# Editing a nanobody against a RelE/StbE toxin

The surface this nanobody covers is a patch of loops and strands, with a little helix, where exposed aromatic side chains sit among charged ones. It belongs to a RelE/StbE replicon stabilization toxin from Archaeoglobales.

Target sequence: MKRSKENFRVRLSPKAKKFLNKLPKNDRERILSVLGALRENPFSLNIRKLEGTEFHRVRAGRIYRIIIHIDWENRIVVVFKIDKREKVYDRL

Starting nanobody: QVQLVETGGGLVQPGGSLRLSCTASGFTIGKHAATWYRQAPGKQRELVAVIYKKGGPSNYTDSVRGRFTISRDNTKNMVYLQMNSLKPEDTAVYYCNVVFSDSWGQGTQVTVSS

Here is the predicted structure of the unmutated complex.
């Protein structure tokens, strides 16, 4: 069965990049794996709409959440924020 | 005024089929990628399918792949979601959208129940 490849470009906001750089190696590698999946095929992930915003949410393990904006026309995912699930929605 | 209107929902038995329609007004839907989402009670909307503006391949979330087909008819300014082999887990309100707008219609209810 053939599967489409999307080849999205993934860009991180300064806030998301700063958070990622502070993480322990194992946590950082888990998040980078999710960003790689976004690049190849966002549909391989469980993406949820954040109501009342232009954002979606992707899980990275049990602890982390990734807030993204998807530009389907240009095939770009902008990673707006990465944080623990209890904090990621603050100041959205 | 840009609007998207979803129609075609209903009550069907497991294994049944429905065809949802998304009618665009105020813009040309064929110039944009179009998406279907669904929202089950108590859950956030989830991405279901996308069709890109060029006639390239569509994509689907794994739970519907092989059962649902997204398509478009640019002469009618419409996008469709053909839903086959429906399961109770497909019960939700279905919404269409385009990338440039975060305006949502009222959606169309799909209920799959024996």
């Amino acid at each position: 069965m053939k599967r489409s490849k999307e080849n999205f470009r993934v860009r991180l906001s300064p806030k998301a990049k700063k958070f990622l750089n502070k993480l322990p190696k194992n946590d950082r590698e888990r998040i980078l794996s999710v960003l790689g999946a976004l690049r190849e095929n966002p549909f391989s992930l469980n993406i949820r709409k954040l109501e009342g915003t232009e954002f979606h949410r992707v899980r990275a393990g049990r602890i982390y959440r990734i807030i993204i904006h998807i530009d389907w026309e240009n095939r770009i995912v902008v990673v707006f924020k990465i944080d623990k699930r209890e904090k990621v929605y603050d100041r959205l | 005024q840009v609007q998207l209107v979803e129609t075609g929902g209903g009550l069907v038995q497991p294994g049944g089929s429905l065809r949802l329609s998304c009618t665009a007004s105020g813009f040309t839907i064929g110039k944009h990628a179009a998406t279907w989402y669904r929202q089950a009670p108590g859950k956030q909307r989830e991405l279901v399918a996308v069709i890109y503006k060029k006639g390239g391949p569509s994509n689907y979330t794994d739970s519907v792949r092989g059962r649902f087909t997204i398509s478009r008819d640019n002469t009618k300014n419409m996008v469709y979601l053909q839903m086959n082999s429906l399961k109770p887990e497909d019960t939700a309100v279905y919404y269409c959208n385009v990338v440039f707008s975060d305006s949502w219609g009222q959606g169309t209810q799909v209920t799959v129940s024996s």

Numbering is sequential along each chain and follows no antibody scheme. The structures and binding effects are all computed, and it would take experiments to confirm them.

Initially, the binder's CDRs gather around target W72 and E73, with CDR2 also reaching E6 and F43, while its framework lies along target R48, K49 and E51. Each mutant is compared with the reference, meaning the best design so far. Edited positions are always the binder's.

## 1. A34V and V99G

The first edits are A34V in CDR1 and V99G in CDR3, and predicted binding improves. V99 packs against target D71, W72 and E73, whereas glycine makes no lasting contact, and position 34 makes none before or after. The contacts don't explain the gain, and neither edit can be credited alone. Both enter the reference.

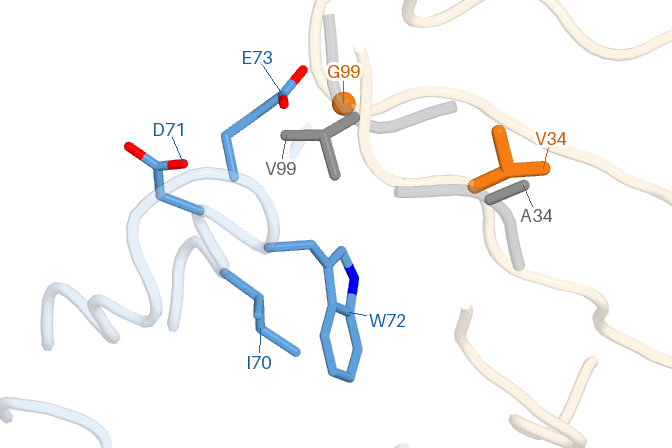
V99G and A34V with target I70, D71, W72 and E73, showing old side chains in gray, new ones in orange and target residues in blue. The close-ups each come from a single predicted structure, whose polar contacts are dashed; only those that persist from model to model count as bonds in the text.

## 2. H32Y

Under H32Y, binding is predicted to be worse. This CDR1 histidine hydrogen bonds to target E73, but tyrosine only grazes it. The longer side chain probably puts its donor out of position for the carboxylate. H32 stays.

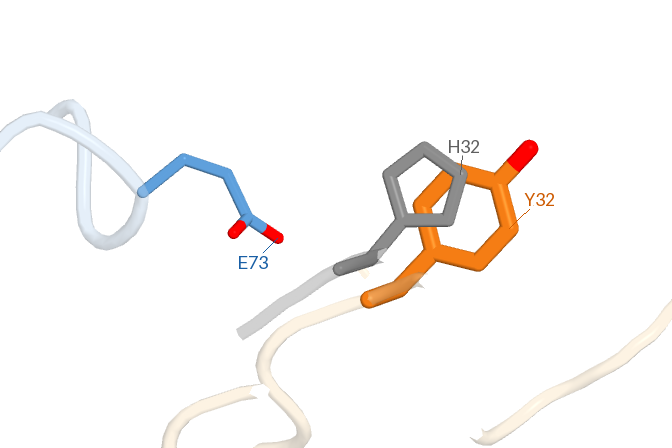
H32Y beside target E73.

## 3. A33S and P57S

Tested together, A33S in CDR1 and P57S in CDR2 help predicted binding. S33 keeps alanine's packing on target W72 and its main-chain hydrogen bond to E73, and adds a bond to the W72 backbone. P57 only brushes target S4, while S57 hydrogen bonds to R75. Binder T61 also settles against target F43.

Small hydroxyl groups seem to suit these polar partners, though the two contributions can't be separated. Both serines carry forward.

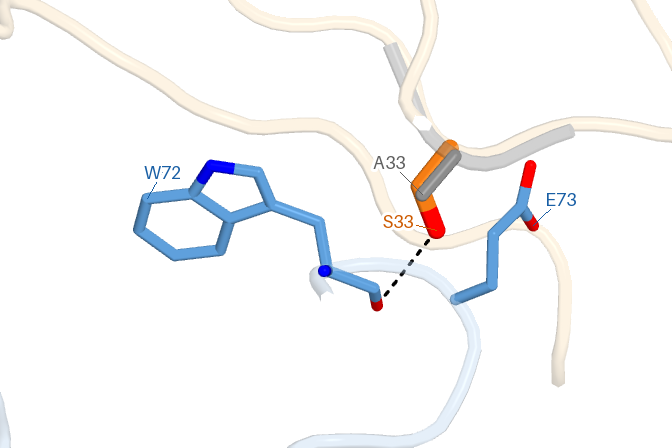
A33S with target W72 and E73.

## 4. F100S

Predicted affinity after F100S is improved. The CDR3 phenylalanine makes only glancing contact with target E73, whereas serine hydrogen bonds to W72 and the backbone of I70. Binder L47 gains a backbone pairing with target I47, although H32 loses its E73 bond and S33 its W72 contacts.

A small polar group apparently reaches partners that the bulky ring cannot use. S100 joins the reference.

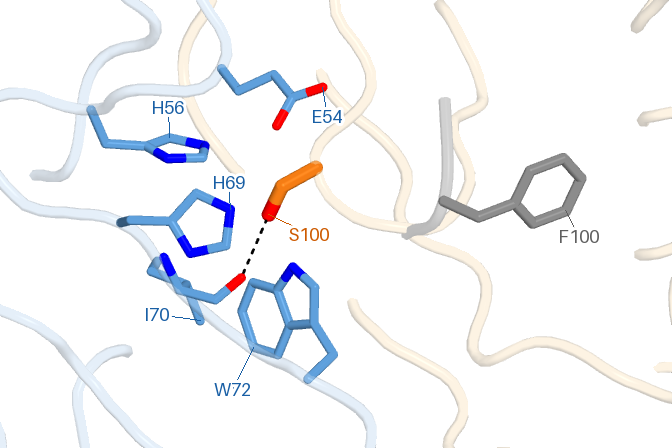
F100S with target E54, H56, H69, I70 and W72, the old binder overlaid on the new pose.

## 5. Y52H and N59S

Next come Y52H and N59S in CDR2, and predicted binding worsens sharply. H52 keeps tyrosine's contacts with target E6 and R75 but stops packing on W72. S59 retains the contacts with target E6 and F43 while trading a hydrogen bond to N41 for one to S4.

The smaller side chains may fill this region less well, but the pair doesn't show which is responsible. Neither is kept.

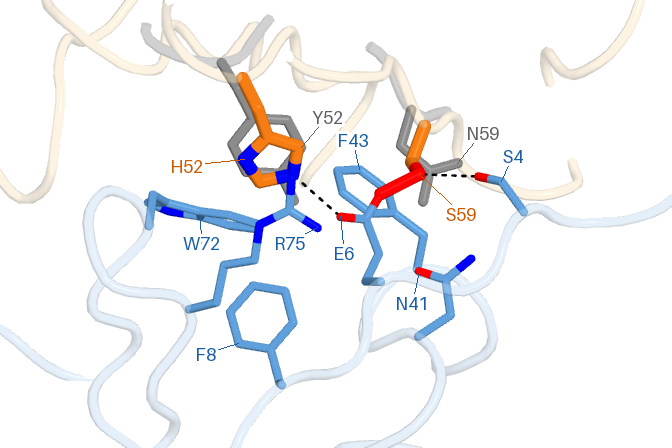
Y52H and N59S among target S4, E6, F8, N41, F43, W72 and R75.

## 6. S33H

With S33H, modelled binding is far worse. Serine hydrogen bonds to target E73 through both its side chain and its backbone. The histidine mutant yields no reliable pose, so its contacts can't be read. Since alanine and serine both fit, crowding by the ring is a reasonable guess. S33 stays.

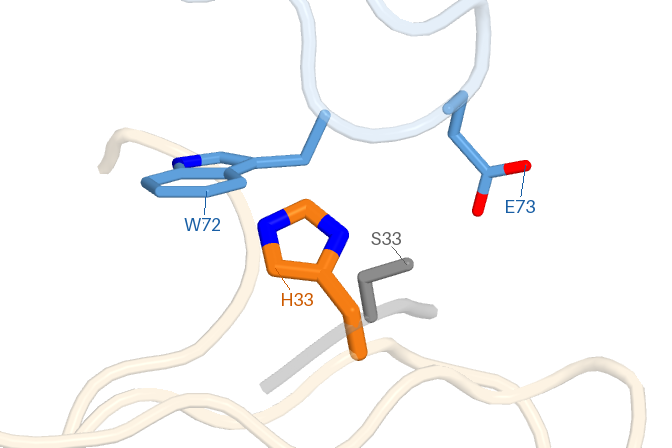
S33H next to target W72 and E73.

## 7. D102T

The CDR3 edit D102T neither helps nor hurts predicted binding appreciably. Aspartate forms a salt bridge with target K49 and hydrogen bonds to the G52 and T53 backbone, but also sits near the negative E51. Threonine simply packs on target T53 and E54.

Relief from repulsion may roughly offset the lost polar contacts. The reference is unchanged.

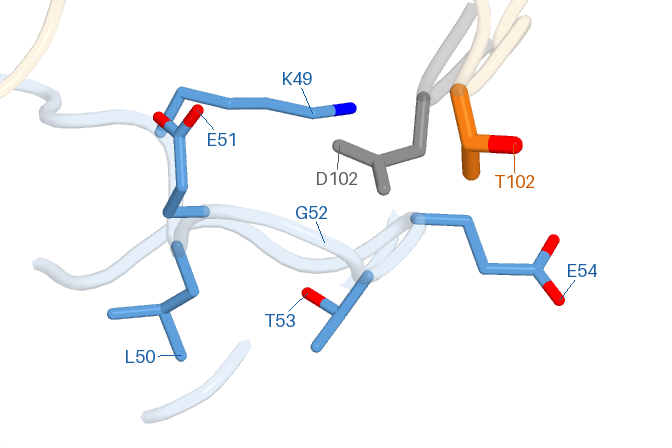
D102T along the target loop from K49 to E54.

## 8. S100D

Affinity after S100D is predicted to fall. Serine's hydrogen bonds to target I70 and W72 give way to mere packing on W72. Aspartate cannot donate a side-chain hydrogen bond as serine can, and its charge may be unwelcome near target E54. S100 remains.

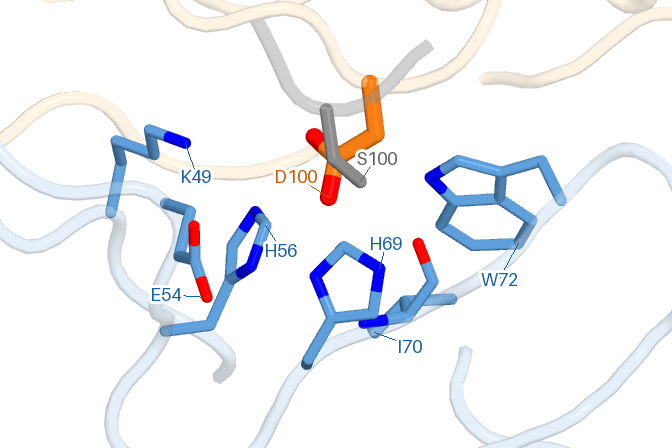
S100D with target K49, E54, H56, H69, I70 and W72.

## 9. Y52R and S100V

Here the edits are Y52R and S100V, and computed binding drops steeply. Arginine hydrogen bonds to the backbone of target W72 and E73, but abandons E6 and brings positive charge close to R75. Valine loses serine's bonds to target I70 and W72, instead packing on E54 and H69 and bonding to K49 through its main chain. Binder T35 also stops packing on target W72.

Repulsion and lost hydrogen bonds could both contribute. Both edits are dropped.

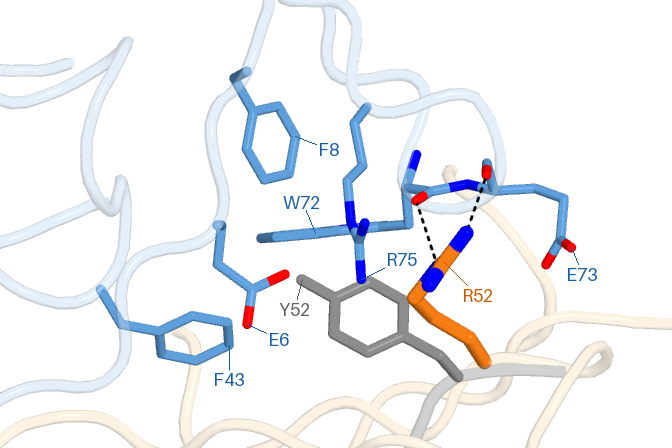
Y52R with target E6, F8, F43, W72, E73 and R75.

## 10. S100A and S101A

Under S100A and S101A, expected binding is worse. A100 loses the hydrogen bonds to target I70 and W72 and only skims its surroundings. Position 101 hardly reaches target K49 as either residue.

The missing hydroxyl at 100 is a plausible cause, consistent with the aspartate result, but this mutant doesn't isolate it. Both serines stay.

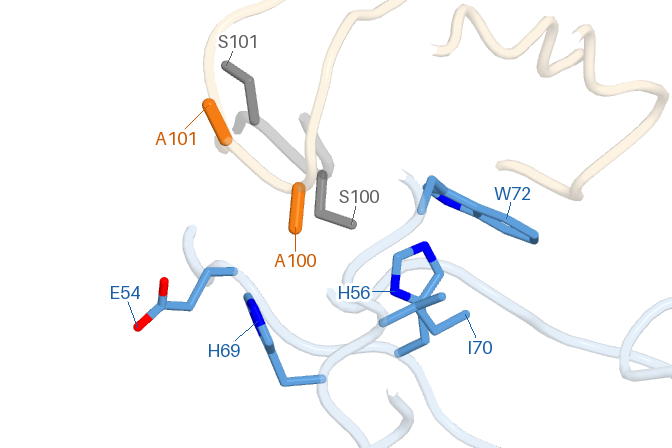
S100A and S101A near target E54, H56, H69, I70 and W72.

## 11. N59H

On evaluation, N59H hurts predicted binding badly. Asparagine hydrogen bonds to target E6 and N41 and packs on E6 and F43, but histidine keeps only the F43 contact. Binder Y52 loses its hold on target E6 too.

The compact amide seems to support a polar network that the ring disrupts. N59 is retained.

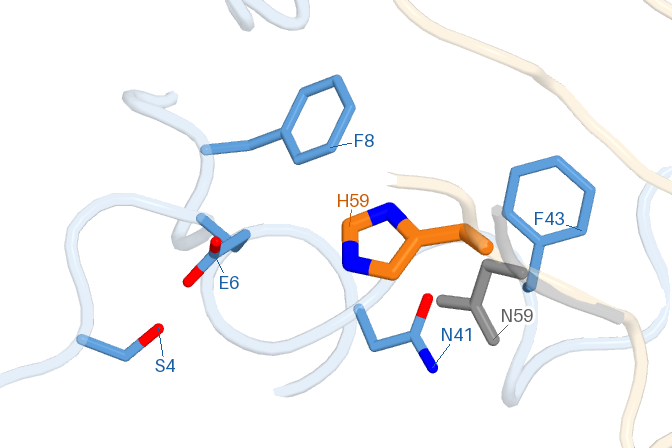
N59H with target S4, E6, F8, N41 and F43.

## 12. V50T and D102G

Predicted affinity after V50T and D102G is greatly reduced. In CDR2, T50 packs on target F43 and W72 as valine does, but introduces a polar group against these aromatics. G102 gives up aspartate's contacts with target K49, G52 and T53 and, unlike threonine there, makes no steady replacements.

Either edit could be costly, and neither carries forward.

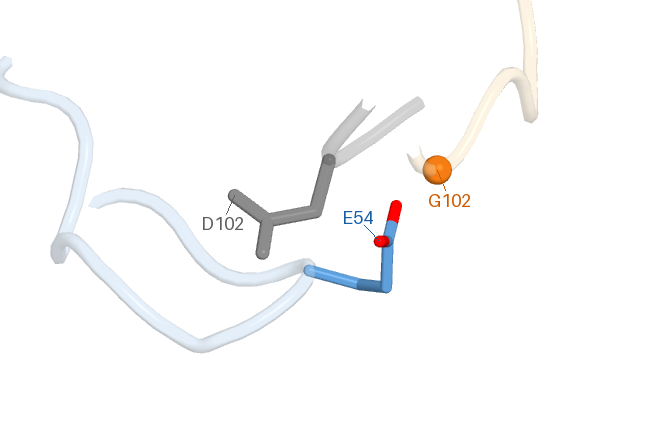
D102G near target E54, with the old binder superimposed on the new pose.

## 13. S101Y

This mutant carries S101Y, and predicted binding worsens greatly. The CDR3 serine only brushes target K49, and tyrosine finds no stable partner, so local contacts say little about the drop.

Elsewhere, binder Y37, Q44 and L47 lose contacts with target K49, R57 and I47, respectively, so the large ring may shift how the nanobody sits. S101 stays.

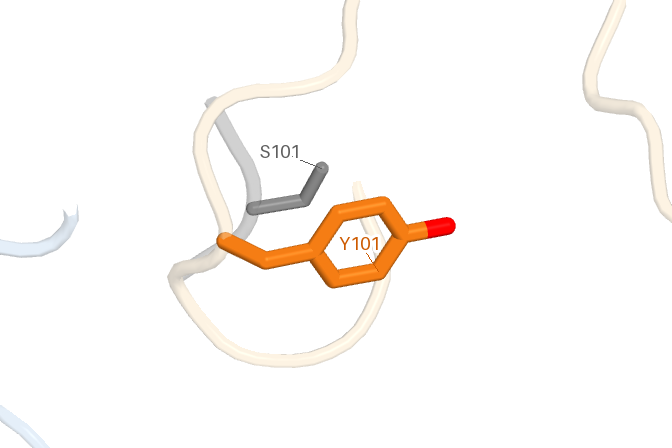
S101Y, with no target residue close enough to be drawn.

## 14. Y52H

Under Y52H alone, binding is predicted to be much worse. Histidine still hydrogen bonds to target E6 and packs on W72 and R75, but no longer packs on E6.

This edit therefore does harm without N59S. A hydrogen bond to E6 is apparently not enough, and tyrosine's size and reach may matter too. Y52 stays.

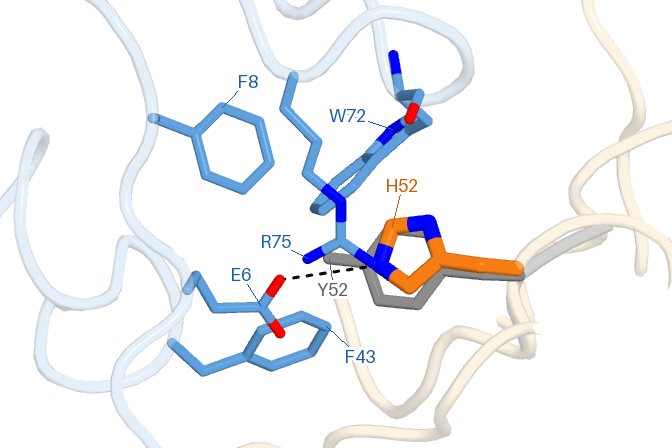
Y52H with target E6, F8, F43, W72 and R75.

## 15. D102N

When evaluated, D102N helps predicted binding. Asparagine replaces the salt bridge to target K49 with a hydrogen bond, keeps the bond to the T53 backbone and lets go of G52. The negative charge beside target E51 disappears. Binder H32 also regains its bond to target E73, and S33 its contacts with W72.

Threonine removes the charge without a gain, so the advantage probably lies in being neutral while still hydrogen bonding. N102 enters the reference.

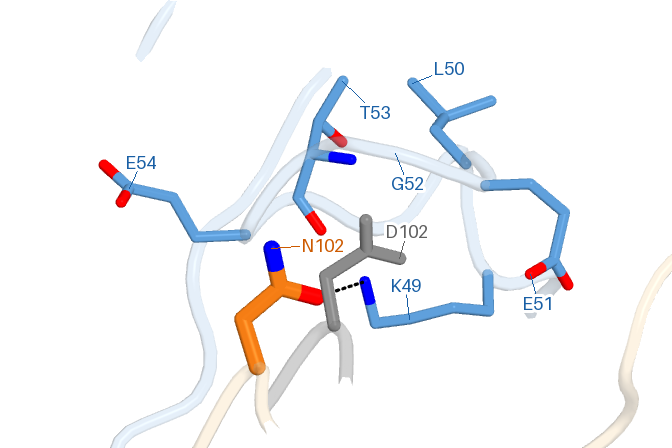
D102N beside target K49, L50, E51, G52, T53 and E54.

## 16. Y52W

Modelled affinity after Y52W is sharply reduced. Tryptophan packs on target E6, F8, W72 and R75, as tyrosine does in this reference, but makes no hydrogen bond to E6. Binder S33 also loses its bond to the target W72 backbone.

Taken with the histidine result, this suggests the site needs both tyrosine's shape and its hydroxyl. The edit is not kept.

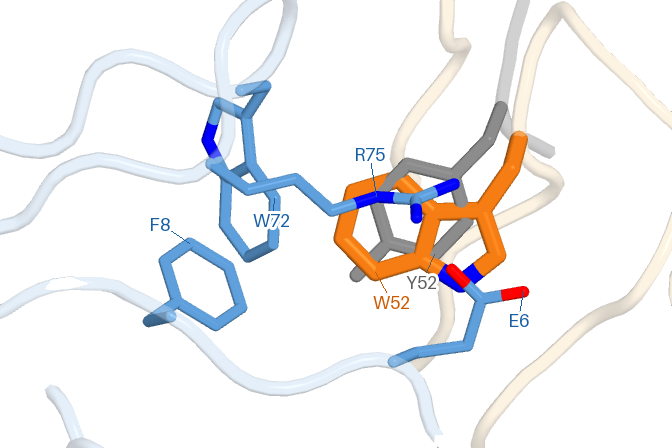
Y52W with target E6, F8, W72 and R75.

## What this target wants

The best design is mutant 15, which combines A33S, A34V, P57S, V99G, F100S and D102N. It is predicted to bind far better than the starting nanobody, with moderate confidence in the modelled interface.

Final sequence: QVQLVETGGGLVQPGGSLRLSCTASGFTIGKHSVTWYRQAPGKQRELVAVIYKKGGSSNYTDSVRGRFTISRDNTKNMVYLQMNSLKPEDTAVYYCNVGSSNSWGQGTQVTVSS

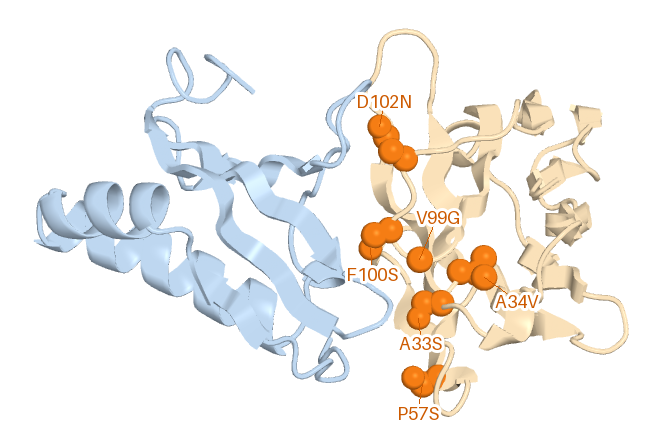
The whole final complex, with the target pale blue, the binder pale orange and side chains that differ from the start as orange spheres.

The predictions favor covering target F43 and W72, with binder L47 and V50 packing on both and T35 on W72. Beside them, binder Y52 supplies a ring and hydroxyl, and N59 an amide, to hold target E6. Framework residues Y37, Q44, R45, E46 and W104 engage target R48, K49, E51, H56 and R57, though none is tested by an edit.

Elsewhere the models prefer compact, neutral hydrogen-bonding side chains: serine at binder 100 for the target I70 and W72 backbone, asparagine at 102 for K49 and T53, and histidine at 32 for E73. Serines at 33 and 57 fit the same pattern, but are supported as gains only together, as are V34 and G99.

The predictions argue against bulky rings at binder 33, 59, 100 and 101, against tyrosine at 32, against negative charge at 100 or 102, and against any of the tested replacements for Y52.